# A minibinder for a bacterial ubiquinone biosynthesis O-methyltransferase

The starting design is a 79-residue helical minibinder with no reliably predicted position on its target, a bacterial ubiquinone biosynthesis O-methyltransferase. All structures and binding outcomes here are computed, with no affinity measurements behind them.

Target sequence: MKLNSILELPVLYKLFSTLVGAQNSQSIFVNQYVRPVTGARILDIGCGPGNILDHLPQVDYFGFDFNPSYIESATRRYGDRGQFFCQRVSEAQVFLEQPESFDIVLAIGILHHLDDAEAIQLFDIAKRALKKGGRLVTFDGCYVKDQSPAAKYLLSRDRGQFVRDEKGYTDLARARFDNVVVSIRNDLLHIPYTHIMLECMK

Starting binder: MKKLKDLTEKQRKEFEEALEAFQELAKKMREIIKKGDDRTDEDWKELSDLFGKFTRAFFKVMDSVDDGKNDFFDITFNQ

Structure prediction before any mutation:
Amino acid sequence: MKLNSILELPVLYKLFSTLVGAQNSQSIFVNQYVRPVTGARILDIGCGPGNILDHLPQVDYFGFDFNPSYIESATRRYGDRGQFFCQRVSEAQVFLEQPESFDIVLAIGILHHLDDAEAIQLFDIAKRALKKGGRLVTFDGCYVKDQSPAAKYLLSRDRGQFVRDEKGYTDLARARFDNVVVSIRNDLLHIPYTHIMLECMK
Amino acid sequence: MKKLKDLTEKQRKEFEEALEAFQELAKKMREIIKKGDDRTDEDWKELSDLFGKFTRAFFKVMDSVDDGKNDFFDITFNQ
């Protein structure tokens, strides 16, 4: 290999993400499913390094993640755009002191990491955090029939996770929310991959 | 995520293989762009094969340097 010896692992991730066309999926998700208004109060459960903020207007943003490296990165890059916490939402002062105060709760790429009991817990926390008329918006990979060889390999990488089909996700959401709008997309990447979005209205 | 200096020799070799696979893929992508309408089914098959090679090499690096929690969704959304 003759490449520059200072090349970092994040560069490899970015090369992969660019090739699969992931940049458009964040913008589409925000604009079509989250639909935030300026000044909305948003709780992001599992916020990662906070990249969703590149696609949000000026909002009152509270991001939570258990990964301290993600929270450190998010705070460094987006600390003027939001508040970031490395703790459980259920234990946070912002949640305990101001329940039912959020316009939108986000859970992006989270449900497919959670078993059924954990997912129900997430829906409970989201419902308790939301104002009347507020909504939880989720975004996850979804099982489909008839995968291309490349997509089949990528799905096998998700095999150790709790990736579900449409019914699997929908049944969990409806255990806690009466009004759930389900959307299935096959077009958010350059390669064949299916996403499911749930909009759960309080 | 580990820095390059924290990688074992095995991990660095796997990283280099992924970058080499990417270079082959990028070269083929440039060839297809240059061909325009002259591109063939064989060009697309080779591109698909090179993408598969890069994808497998990429995840080999990920499996070696990560605790196995990252998946395709996480990588594509949280870059």

Each mutant is built on, and compared with, the best design so far.

## The binder's helices and connecting loop

The first mutant carries F59E in binder helix 2, where the phenylalanine has no dependable contacts to read. Predicted binding goes down. The pose stays uncertain, so contacts cannot explain the loss, and F59 is kept.

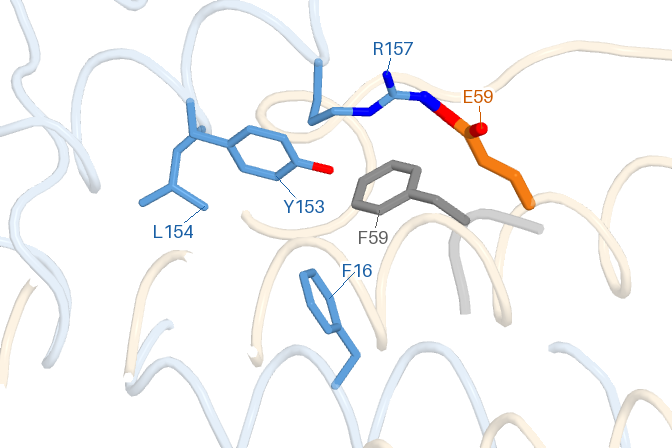
F59E near target F16, Y153, L154 and R157, with the old side chain gray, the new one orange and target residues blue. Each close-up shows one of several predicted models, with close polar atoms joined by dashes; some don't hold up in repeat predictions, and the text doesn't count them.

D74E and F77E replace two helix 3 residues whose partners are likewise unknown. The modelled complex is looser than with the starting design, and still has no settled pose. Trading a ring for a charge may be costly, but the replacements cannot be separated. Both are dropped.

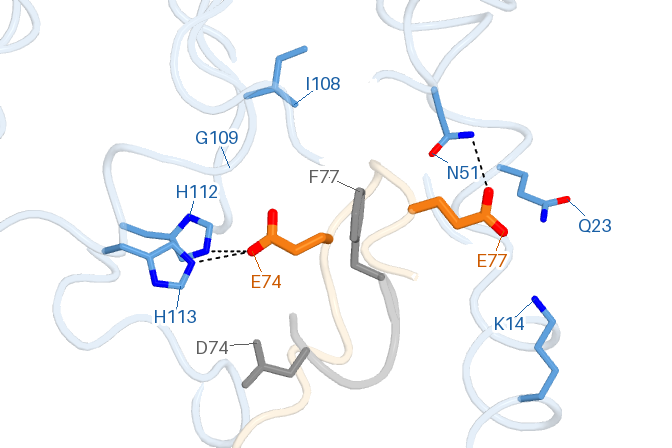
F77E and D74E near target N51, I108, H112 and H113, with the old binder laid onto the new pose.

Next come F15Y in helix 1 and D67P in the loop before helix 3, again without known contacts. The predicted verdict is a gain, and both are carried forward. A pose emerges in which Y15 lies against target L7, E8 and L12 and hydrogen-bonds to the backbone of I6 and E8. P67 makes no lasting contact. The new hydroxyl may anchor the binder, or the proline may stiffen its loop.

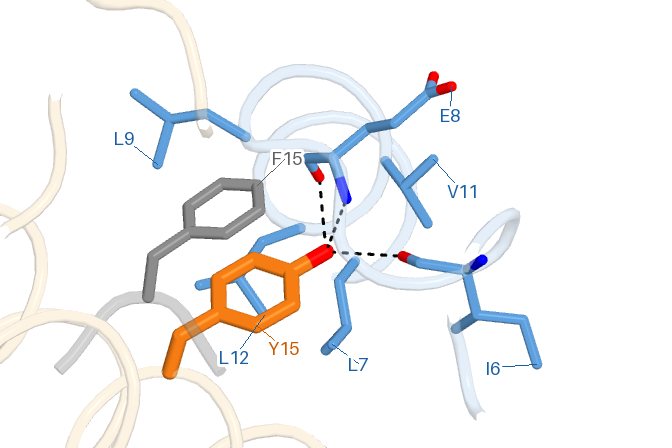
F15Y beside target I6, L7, E8 and L12.

## The hydrophobic face of helices 2 and 3

F51Y alters a helix 2 ring resting on target L19, V20 and I191, while T76I alters a helix 3 residue touching target A22. With both, the binder's predicted interaction is weaker than that of the best design so far. The pose becomes unreliable, and this mutant alone cannot show which replacement is responsible. Neither is retained.

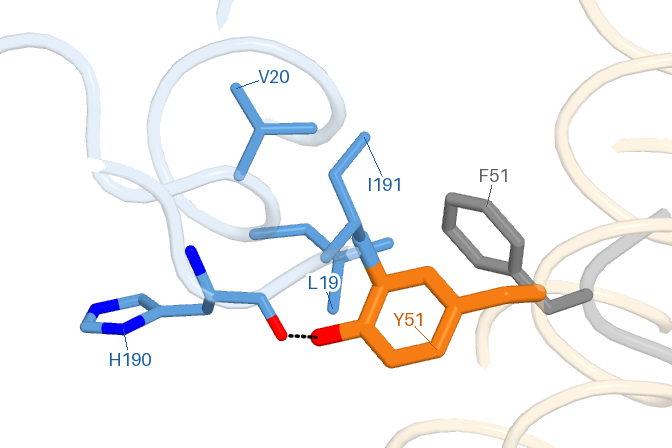
F51Y near target L19, V20, H190 and I191.

T55P replaces a helix 2 threonine lying against target F16 and Y153, and N70S a loop asparagine that grazes target R157. Predicted binding goes up, and both stay. P55 sits against target F16 and L154, while S70 still only brushes R157. Helix 1 shifts too: binder L19 and F22 reach target L12, F22 also meets F16, and Y15 loses its hydrogen bonds. Proline's nonpolar ring may suit this greasy patch, though the credit cannot be divided.

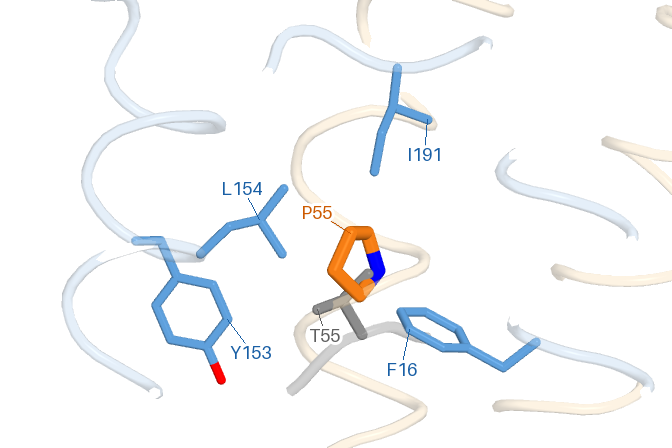
T55P among target F16, Y153, L154 and I191.

F51Y now appears alone, with the phenylalanine nestled against target H190, I191 and P192. The complex is predicted to be much looser, and F51 remains. As in the earlier mutant with Y51, no dependable pose survives. This largely nonpolar site probably lacks room or a partner for the hydroxyl.

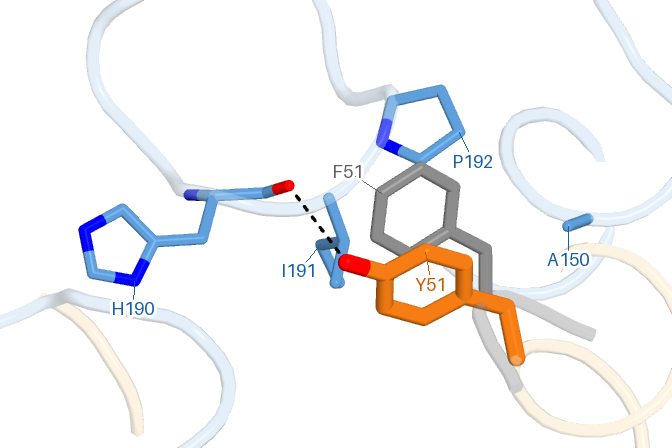
F51Y near target A150, H190, I191 and P192.

T76I also appears alone, replacing the threonine that touches target A22. The computed verdict is a gain, and I76 is adopted. It reaches target F16, S17, V20, A22 and L189. Next door, the backbone of binder F77 hydrogen-bonds to target N51, and N78 meets target Y70, although binder F72 and I75 lose some packing. Isoleucine keeps threonine's branching but is larger and nonpolar, so it probably fills this hollow better. The earlier paired loss thus points toward F51Y, although the background differed.

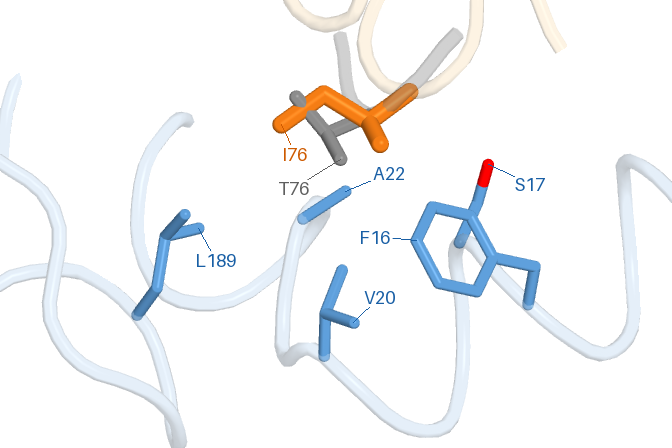
T76I among target F16, S17, V20, A22 and L189.

## Helix 1 and the neighboring core

M29P replaces a helix 1 methionine in faint contact with target L19 and I191. The modelled interaction is far weaker than that of the best design so far, so M29 stays. P29 has no persistent partner. Binder F54, F59 and F72 gain packing, but D66 loses its hydrogen bond to target Y13 and F77 leaves target I108. Proline lacks the amide hydrogen a helix uses and may distort this one; its acceptance at position 55 suggests that location matters.

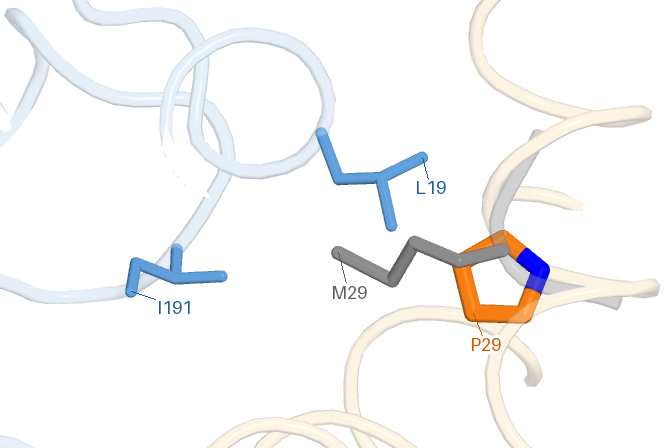
M29P near target L19 and I191.

F54R changes a helix 2 ring covering target F16, L19 and V20, and I76L reshapes the side chain beside target F16, S17, V20, A22 and L189. Predicted binding falls steeply, and both are discarded. No trustworthy pose remains. A charge on that hydrophobic surface is the likelier culprit, but leucine's different branching could also matter.

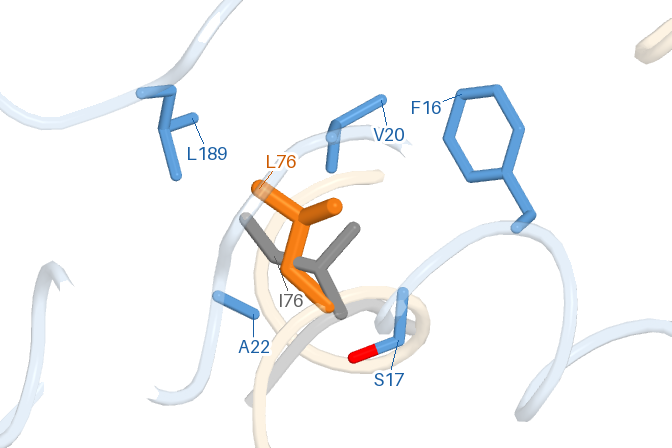
I76L near target F16, S17, V20, A22 and L189.

In helix 1, F22M replaces a ring pressed against target L12, L15 and F16, and Q23R a glutamine touching target L3. The modelled complex is far looser, so neither is kept. M22 only skims L12 and L15, and R23 finds no regular partner. Binder L19, R30 and I33 also lose contacts, despite gains at F51 and F72. Helix 1 seems to lose its grip, perhaps because methionine cannot match the ring's broad surface.

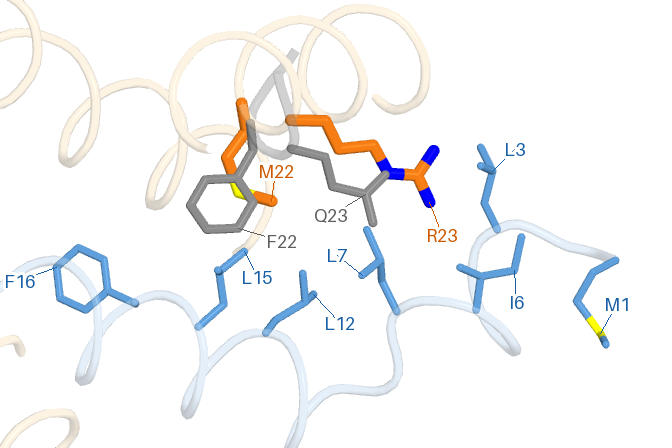
F22M and Q23R near target L3, L12, L15 and F16.

L19A and F22S shrink two helix 1 side chains, the leucine touching target L12 and the ring touching L12, L15 and F16. The predicted verdict is a large loss, and both are rejected. The binder no longer docks reliably. Both mutants lacking F22 fit a need for hydrophobic bulk here, though neither isolates it.

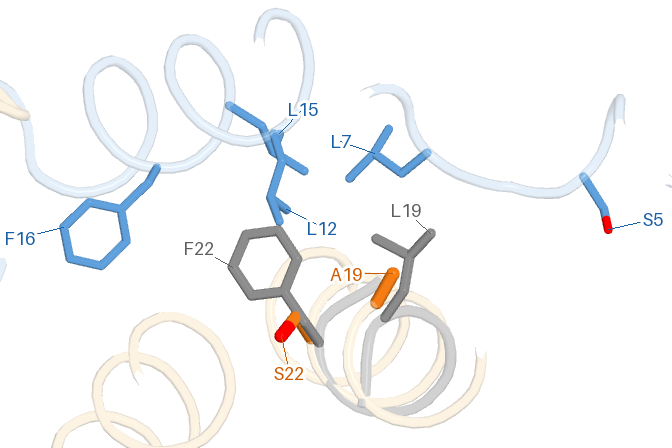
L19A and F22S near target L7, L12, L15 and F16.

## Polar residues and the binder's ends

E20A replaces a helix 1 glutamate with no stable target contact, and R56V a helix 2 arginine leaning on target Y153. The predicted interaction is weaker than that of the best design so far, and the pair is dropped. A20 stays clear of the target and V56 still touches Y153. Elsewhere packing is reshuffled, and binder D66 loses its hydrogen bond to target Y13. The local contacts do not explain the result.

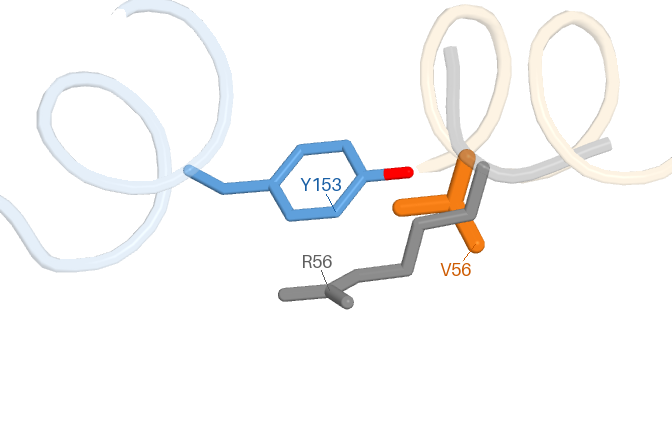
R56V beside target Y153.

D63H replaces a helix 2 aspartate salt-bridged to target R157, and N78Y a tail asparagine lying against target P49 and Y70. Predicted binding drops sharply, so both original residues stay. The pose is no longer dependable. Histidine gives up the negative charge that suits arginine, and tyrosine may crowd the tail; either could be responsible.

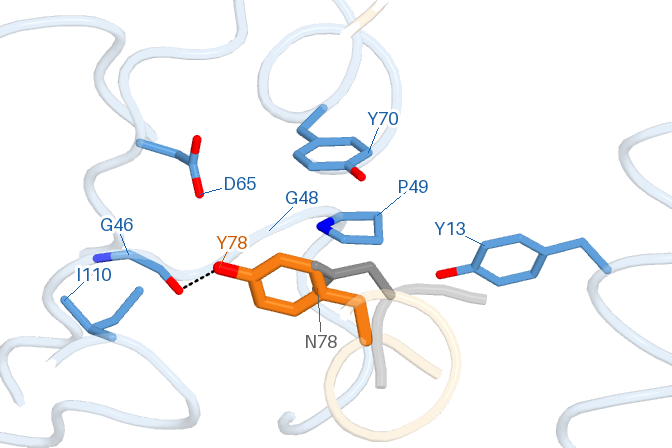
N78Y near target G48, P49 and Y70.

F77Y adds a hydroxyl to a helix 3 ring that contacts target Q26, I108 and F139, with its backbone hydrogen-bonded to N51. The complex is predicted to be tighter, and Y77 is adopted. It keeps Q26, F139 and the N51 bond, trades I108 for A22, and hydrogen-bonds to target S25 and H195. Binder F72 regains target I191, and the I76 backbone bonds to target S17. The hydroxyl probably pays here because polar partners await it beside the ring's packing surface.

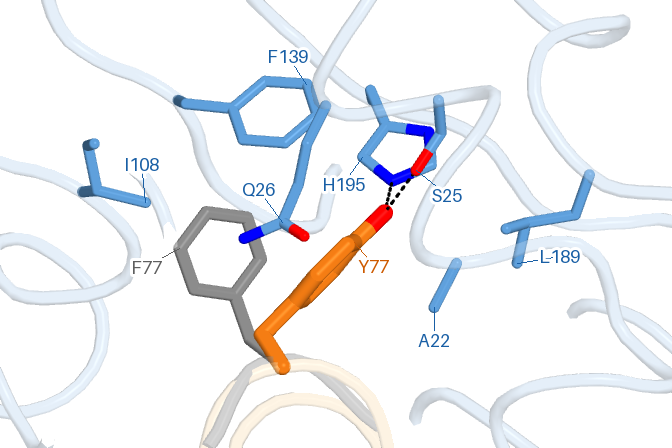
F77Y among target A22, S25, Q26, F139 and H195.

D6E lengthens an acidic residue in the binder's opening loop that has no steady partner on the target. The computed verdict is roughly neutral, and D6 is kept. E6 also stays off the target, which probably explains the indifference, although binder D71 loses a hydrogen bond to target H113.

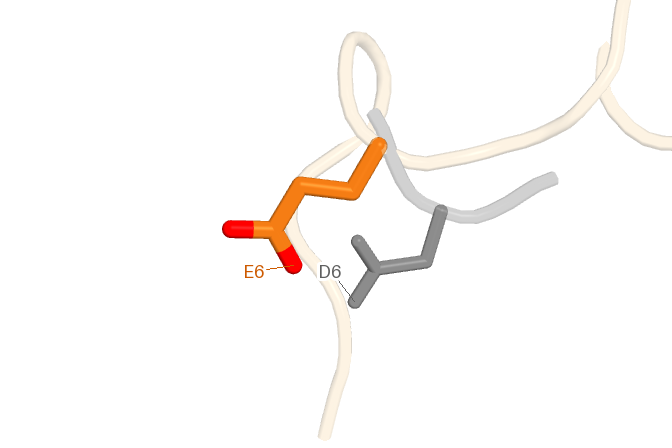
D6E, with no target residue close enough to be drawn.

## What the target asks of a binder

The best design overall carries F15Y, T55P, D67P, N70S, T76I and F77Y. It has a confidently modelled interface and is predicted to bind far better than the starting design.

Final binder: MKKLKDLTEKQRKEYEEALEAFQELAKKMREIIKKGDDRTDEDWKELSDLFGKFPRAFFKVMDSVDPGKSDFFDIIYNQ

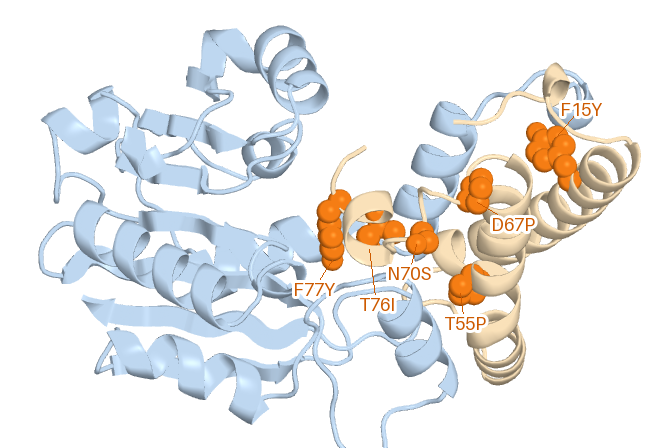
The final complex, with the target pale blue, the binder pale orange and side chains that differ from the start as orange spheres.

The predictions favor broad hydrophobic coverage. Binder L19 and F22 lie on target L12, F54 on target F16, L19 and V20, and F51 on target I191 and P192. P55 and F58 help cover target F16, and F59 meets target Y153 and R157. In helix 3, F72 and F73 pack extensively, though neither was varied. The clearest single-replacement evidence favors phenylalanine at 51, isoleucine at 76 and tyrosine at 77.

Polar groups are favored where the target answers them: binder Y77 with target S25 and H195, binder D63 with target R157, and binder D66 with target Y13. The predictions argue against a hydroxyl at 51, proline at 29 and glutamate at 59. More tentatively, since these came in paired replacements, they warn against shrinking 19 and 22, charging 54 or 77, losing the acid at 63 and enlarging 78.